Scientist: The surface this binder covers is a stretch of strands and nearby loops on an Sm domain-containing protein from seed plants, with hydrophobic side chains set among charged ones.

The target sequence is MGSEEESAVKEPLDLIRLSLDERIYVKLRHDRELRGKLHAYDQHLNMILGDVEEIVTTVEIDDETYEEIVRTTKRTVPFLFVRGDGVILVSPPLRTA

The starting minibinder is PPPVLVIDDDDDDDRYYIDLEALGEDTKKARRVFRAVERVVERSPPTPEARELYEEMKELLKRLEQQ

Co-folded model of the target and the binder:
């Protein structure tokens, strides 16, 4: 009784499963990017990352000139929980190169 | 393990910083973050580091609920 295994397409999570315990890149909404080791995940792309480098891009508007000032802030954290709702892209830095 | 302290207010919808010292100051937030972590850890075999984190958070919550 194994009839549901006839899918000709790999599950969308196969690539992420292969990246467990590996460094990955995650693009979030609101101009946030993460790099960190994948420690856990689920089917909704909720993830626990470790040794995380977070890059946040903010835009400030000068009230006098109305020019946009773009700032990039980098921070590191030991563990981060990522909600799958906010994930735009997951890119494992695997041995493709 | 190297201690990295994140002092910022970090209640964004997309992510939760897991900072056990800060979570020890807010039982409601600690419970919320722990349940999120627990659900993920139950869905896949976690790395040893994630399992250790999960157990540390569980001990933190037991301590907070003793009060």
């Amino acid at each position: 009784m194994g009839s549901e295994e006839e899918s000709a397409v790999k599950e969308p999570l196969d690539l992420i499963r292969l990246s467990l315990d590996e460094r990955i890149y995650v693009k979030l909404r609101h101009d946030r990017e993460l790099r960190g080791k994948l420690h856990a995940y689920d089917q909704h792309l909720n993830m626990i990352l470790g040794d995380v480098e977070e890059i946040v891009t903010t835009v400030e508007i000068d009230d006098e000139t109305y020019e946009e000032i773009v700032r990039t802030t980098k921070r590191t954290v030991p563990f981060l929980f990522v909600r799958g709702d906010g994930v735009i892209l997951v890119s494992p830095p695997l041995r493709t190169a | 393990p190297p201690p990295v302290l994140v002092i910022d207010d970090d209640d964004d919808d997309d992510r939760y910083y897991i900072d056990l010292e800060a979570l020890g100051e807010d039982t409601k937030k600690a419970r919320r973050v722990f349940r999120a972590v627990e659900r993920v850890v139950e869905r896949s075999p976690p790395t040893p580091e994630a399992r250790e984190l999960y157990e540390e958070m569980k001990e933190l919550l037991k301590r907070l609920e003793q009060q």

How do they fit together?

Colleague: All structures and outcomes here are model predictions, not measurements. The binder's first strand pairs with the target's, Tyr16 and neighboring Ile18 making backbone hydrogen bonds to target Phe81 and Phe79. Its second helix covers target Tyr41, Ile48 and Phe81, and its third lies against His39 and Phe79.

Scientist: The first trial makes substitutions D13G, D14L and Y17R in the binder. What happens?

Colleague: Predicted affinity is far lower. Both loop aspartates only grazed target Arg83, but Tyr17, on the strand, hydrogen-bonded to target Glu54 and lay against Arg75, Val77 and Leu80. The variant has no reliable placement, so contacts cannot explain the drop.

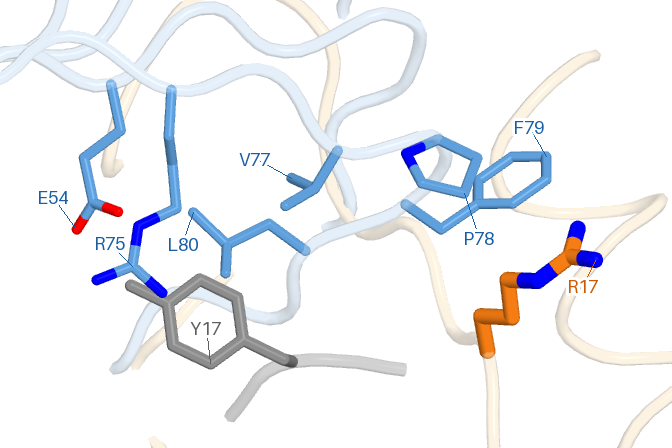
Y17R near target Glu54, Arg75 and Val77, with the variant overlaid on the earlier pose, the old side chain gray, the new one orange and target residues blue. Only one of the repeated predictions is pictured each time, with dashes for its possible hydrogen bonds; some don't hold up in repeat predictions, and the text doesn't count them.

Scientist: What about D8E, R15Y, Y16V and L53R?

Colleague: That is expected to be a much weaker binder. Tyr15 takes over Tyr16's contacts with target Phe81 and Arg83, while Val16 moves to Leu28 and Gly86, suggesting the strand slips out of register. Binder Val37 and Val40 also lose hydrophobic contacts.

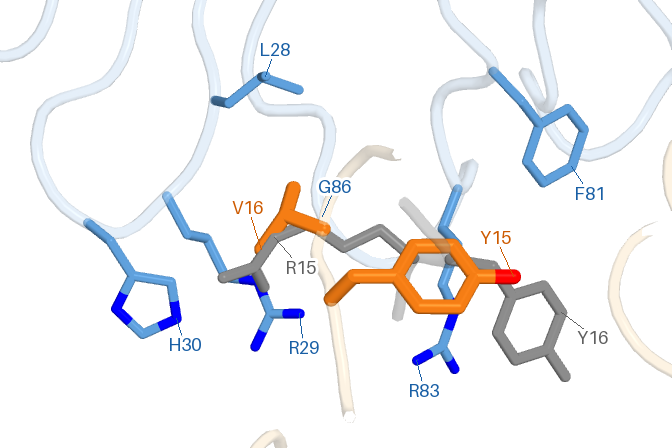
Y16V and R15Y near target Leu28, Phe81 and Arg83, with the old binder overlaid on the new pose.

Scientist: And R15F, Y16A and V37N?

Colleague: They are predicted to destabilize the complex greatly, and no dependable pose emerges. Alanine removes the ring that rested on target Phe81, and asparagine puts a polar group where helical Val37 met target Ile48. Either could be costly.

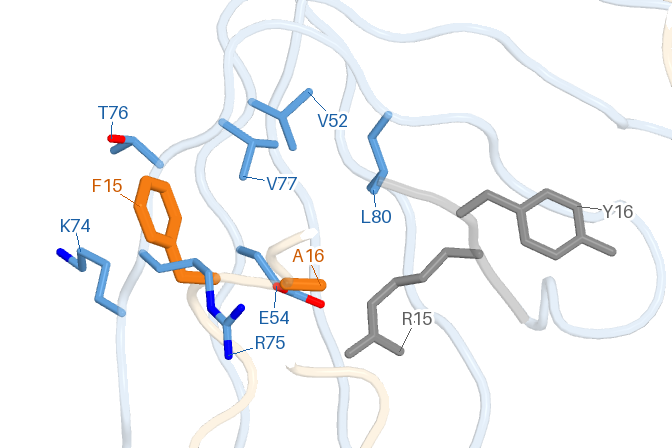
Y16A and R15F, overlaid on the earlier pose, near target Glu54, Arg75 and Leu80.

Scientist: How do D8W, Y16I, A36T and E49N fare?

Colleague: Predicted affinity is again much lower. Tyr16 and Ala36 both touched target Phe81, so the changes might disturb its cover from strand and helix alike. With the variant's position uncertain, that remains a guess.

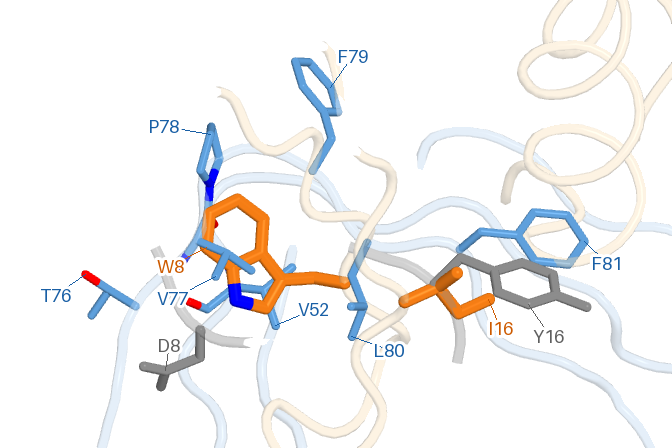
D8W and Y16I, overlaid on the earlier pose, near target Phe79, Leu80 and Phe81.

Scientist: Next come D14L, R15Y, Y17R and A36E.

Colleague: This is expected to be a stronger binder, and becomes the best design so far. Arg15 had a salt bridge to target Glu54 but sat near positive Arg32. In a shifted pose, Tyr15 hydrogen-bonds to Glu54 and nestles among Leu28, Arg32, Leu34, Leu80 and Val82, a largely hydrophobic pocket that should suit a ring. Leu14 gains a backbone bond to target Arg83, and Glu36 forms a salt bridge with it. Arg17 keeps Tyr17's contact with target Val77, though near positive Arg75. Three of these substitutions appeared in earlier trials, so context evidently matters.

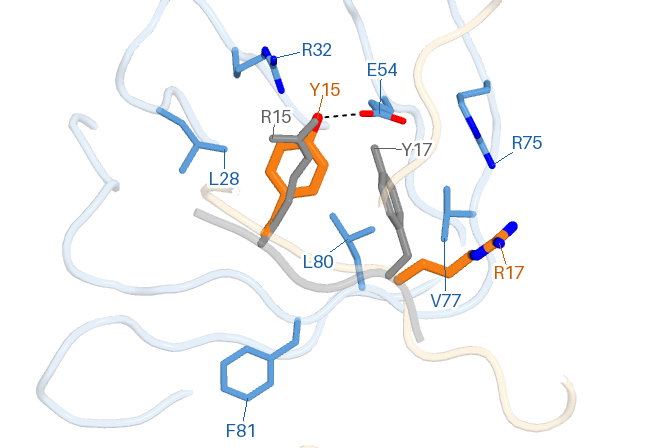
R15Y and Y17R beside target Leu28, Arg32, Glu54 and Leu80.

Scientist: On that design, what do D12A, T27L and R43S do?

Colleague: Predicted affinity is higher, so these are carried forward too. Ala12, in the loop, gains a backbone hydrogen bond to target Arg83. On the second helix, Ser43 touches target Asp42 as arginine did, and position 27 stays out of contact. Binder Ile7 now bonds through its backbone to target Glu54 and rests on Val77 and Leu80, while Tyr15 releases Glu54. A better-seated loop may explain the gain, but no substitution is isolated.

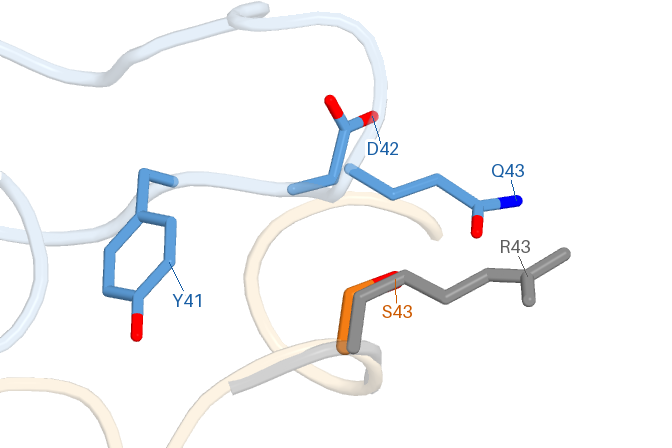
R43S beside target Tyr41, Asp42 and Gln43.

Scientist: Then L14D, Y15F, Y16W and V40L?

Colleague: The result is expected to be a far weaker binder than the best design so far. Asp14 loses leucine's packing against target Arg29 and Arg32, Phe15 loses Leu34, and Trp16 loses Arg83. Binder Ile7 leaves Glu54 and Val77. Leu40, on the second helix, reaches additional target residues, Asp42 and Met47, without making up the difference.

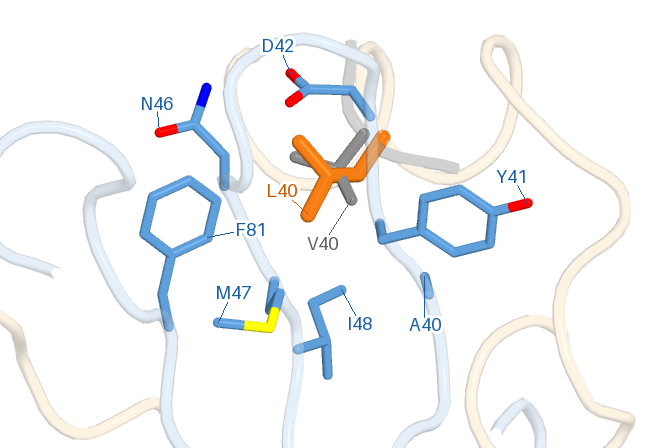
V40L among target Tyr41, Met47, Ile48 and Phe81.

Scientist: What of E25K, P48R and E49K?

Colleague: Predicted affinity is essentially unchanged, and they are not kept. Positions 25 and 48 make no lasting target contact. On the third helix, Lys49 lies against target His39 and Phe79 as glutamate did. It removes a like-charge pairing with target Asp21, with no evident net benefit.

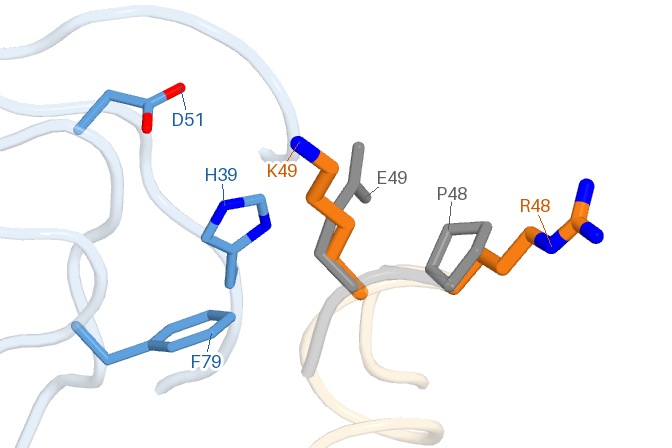
E49K and P48R near target His39, Asp51 and Phe79.

Scientist: Suppose we take D11Q, P45N and L53I.

Colleague: Together they are predicted to destabilize the complex. In the loop, Asp11's salt bridge to target Arg32 becomes a neutral hydrogen bond, probably a poorer match for that charge. Binder Ala12 loses its bond to Arg83, and Arg17 loses the salt bridge to Glu54 it has in the best design so far. Positions 45 and 53 keep similar contacts.

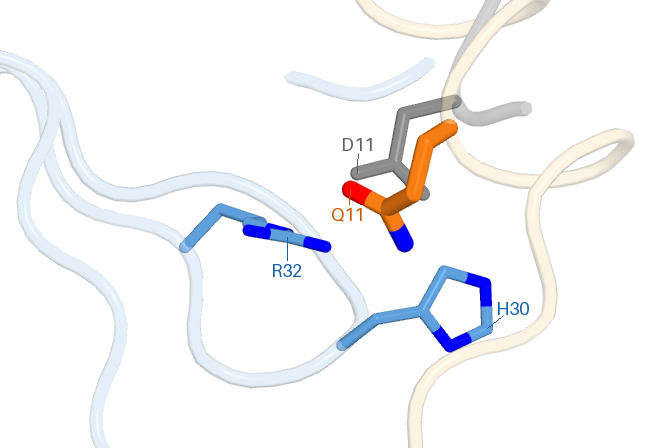
D11Q beside target His30 and Arg32.

Scientist: Where do V4Q, L5F, A12G and E49F leave us?

Colleague: With lower predicted affinity. The pose shifts, and positions 4 and 5, which brushed the target around Glu54 and Ile55, come away. Gly12 loses the bond to Arg83, perhaps because glycine loosens the loop. Phe49 keeps target His39 but not Phe79, and Tyr15 replaces Ile7 at Glu54.

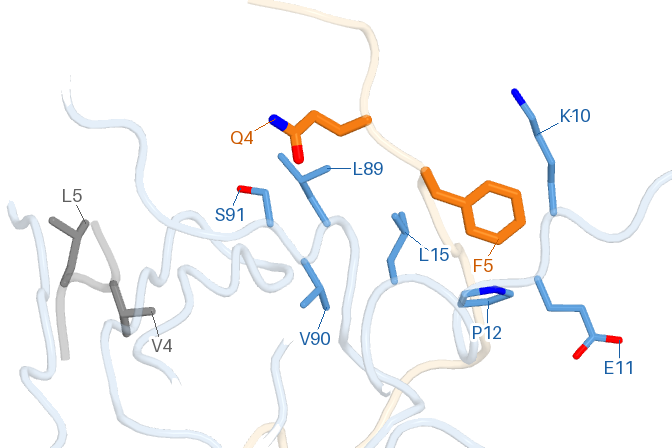
L5F and V4Q near target Pro12, Leu15 and Leu89, with the old binder overlaid on the new pose.

Scientist: How about Y15F, E36Q, S44I and A50T?

Colleague: Expect a much weaker binder. Neutral Gln36 gives up the salt bridge to target Arg83. Ile44, in the loop after the second helix, lacks the hydroxyl that bonded to target Tyr41's backbone. Phe15 loses target Arg32, and Thr50's new bond to the His39 backbone apparently cannot compensate.

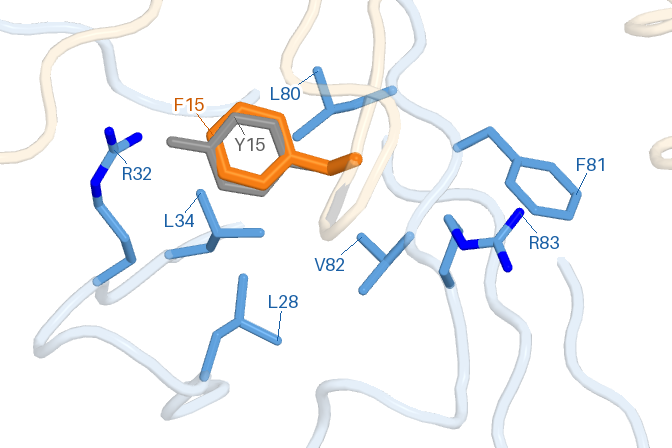
Y15F among target Leu28, Arg32, Leu34 and Val82.

Scientist: And V6E, Y15F, E36F and S44K?

Colleague: Predicted affinity is lower. Phe36 still touches target Phe81 but cannot pair with Arg83, and Lys44 loses serine's bond to Tyr41. Phe15 drops target Leu34, while Glu6 gains a backbone bond to Arg32. Losing the same polar links as in the previous trial suggests they matter, though Y15F accompanies both.

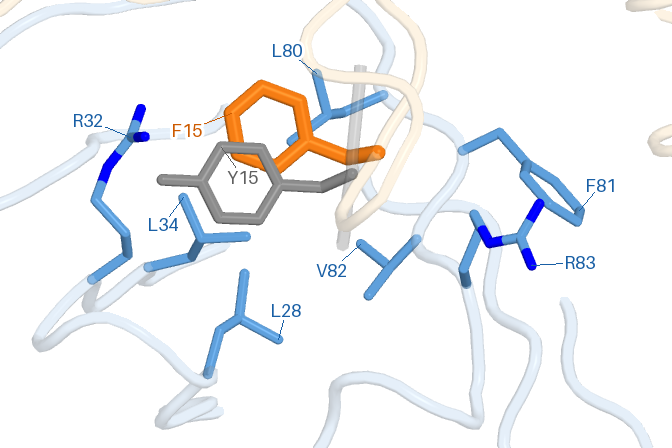
Y15F beside target Leu34, Leu80 and Val82.

Scientist: What follows from A12V, Y15V and Y16M?

Colleague: They are predicted to destabilize the complex. Val15 reaches only target Leu80 and Val82, presumably too short to fill the pocket. Met16 retains the backbone pairing with Phe81 but loses Arg83, as does Val12. Binder Ile7 also comes off Glu54 and Val77.

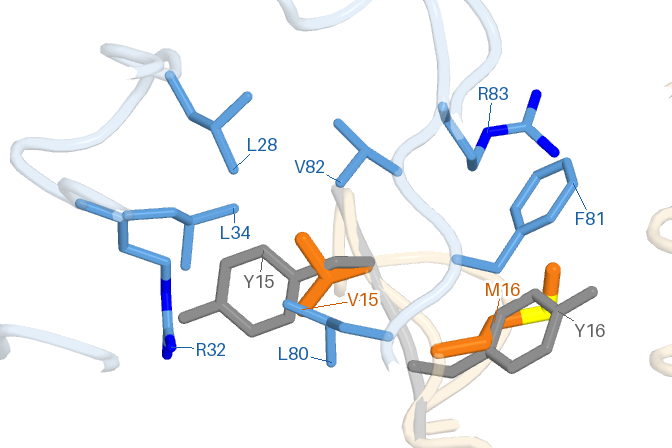
Y15V and Y16M near target Leu80, Phe81, Val82 and Arg83.

Scientist: Consider L14A, V40F and S44D.

Colleague: Predicted affinity falls a long way. Ala14 keeps its backbone bond to target Arg83 but loses the packing on Arg29 and Arg32. Asp44 loses the bond to Tyr41 and sits near negative Asp42. Phe40 touches more of the target, as leucine did, but the pose shifts, so extra bulk may be hard to accommodate.

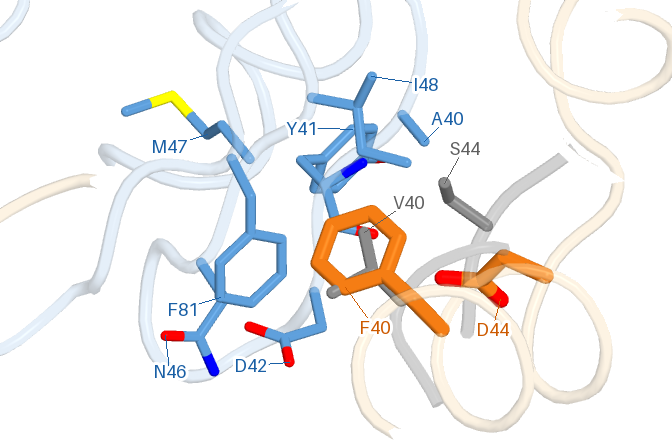
V40F and S44D beside target Tyr41, Asp42, Ile48 and Phe81.

Scientist: What do I7N, Y15N and S43G give?

Colleague: A weaker binder is expected. Asn7 abandons isoleucine's contacts with target Glu54, Val77 and Leu80, and Asn15 retains only Leu80 and Val82. Small polar side chains seem ill suited to these hydrophobic patches. Gly43 merely skims target Asp42.

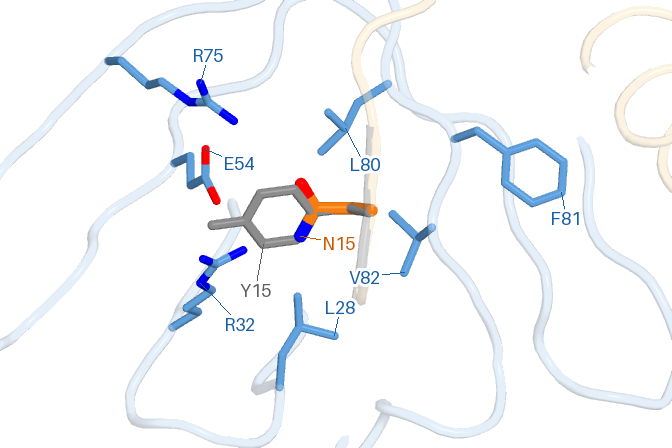
Y15N near target Leu28, Arg32, Leu80 and Val82.

Scientist: And L14M, Y15R and Y16W?

Colleague: These are predicted to destabilize the complex severely. Arg15 restores the salt bridge to target Glu54, but loses Leu34 and Val82 and brings positive charge near Arg32 and Arg75, which plausibly outweighs it. Met14 trades target Arg32 for His30 and Gly86, Trp16 keeps tyrosine's contacts, and binder Ile7 is dislodged.

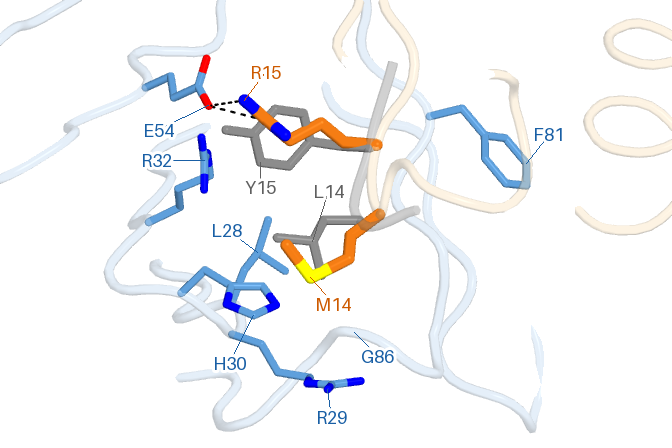
Y15R and L14M near target Arg29, His30, Arg32 and Glu54.

Scientist: What happens with P1E, V4L, D11A and Y15H?

Colleague: Predicted affinity is lower. Ala11 cannot form the salt bridge to target Arg32, and the smaller, more polar ring of His15 keeps Leu34, Leu80 and Val82 but misses Leu28 and Arg32. Positions 1 and 4 lose their faint contacts, and Ile7 again leaves Glu54 and Val77.

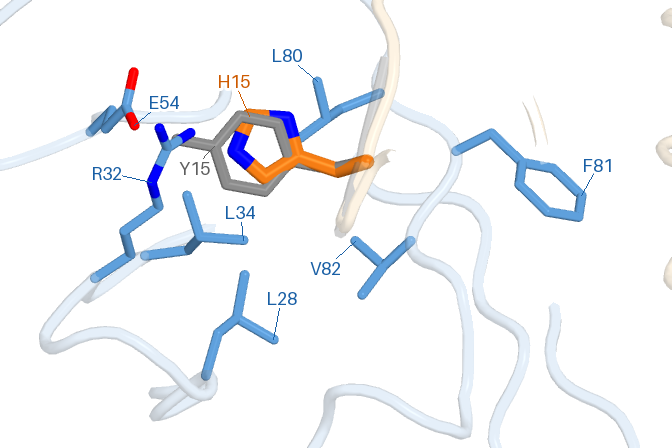
Y15H among target Leu28, Arg32, Leu34 and Leu80.

Scientist: Which design is best overall?

Colleague: The one from the sixth trial, carrying D12A, D14L, R15Y, Y17R, T27L, A36E and R43S. Its interface is confidently modelled, and its predicted affinity is far higher than the starting design's.

Its sequence is PPPVLVIDDDDADLYYRIDLEALGEDLKKARRVFREVERVVESSPPTPEARELYEEMKELLKRLEQQ

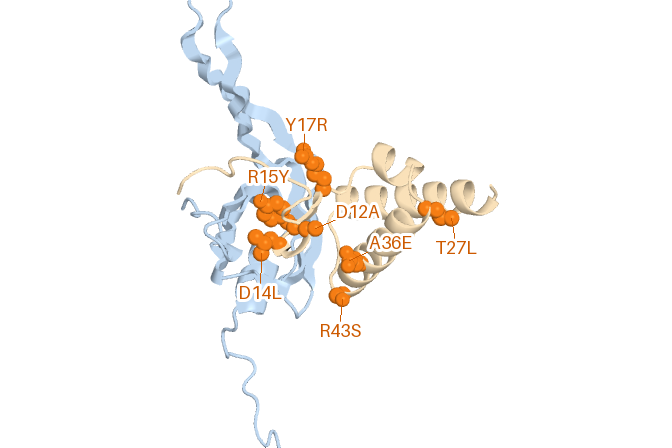
The final complex, with the target pale blue, the binder pale orange and side chains that differ from the start as orange spheres.

Scientist: So what does this target want from a binder?

Colleague: The predictions favor a strand paired with target Phe79 and Phe81, with binder Tyr15 filling the pocket around Leu28, Leu34, Leu80 and Val82, and Tyr16 resting on Phe81 and Arg83. They favor hydrophobic side chains at binder positions 7 and 14, a compact valine at 40, and a serine at 44 to bond with target Tyr41's backbone. Around these, they favor complementary charges: binder Asp11, Arg17 and Glu36 against target Arg32, Glu54 and Arg83, respectively.

Because the substitutions came in groups, each preference is an inference. Still, the predictions argue against small or positive side chains at 15, replacing Tyr16, enlarging Val40, and giving up those salt bridges or the hydroxyl at 44.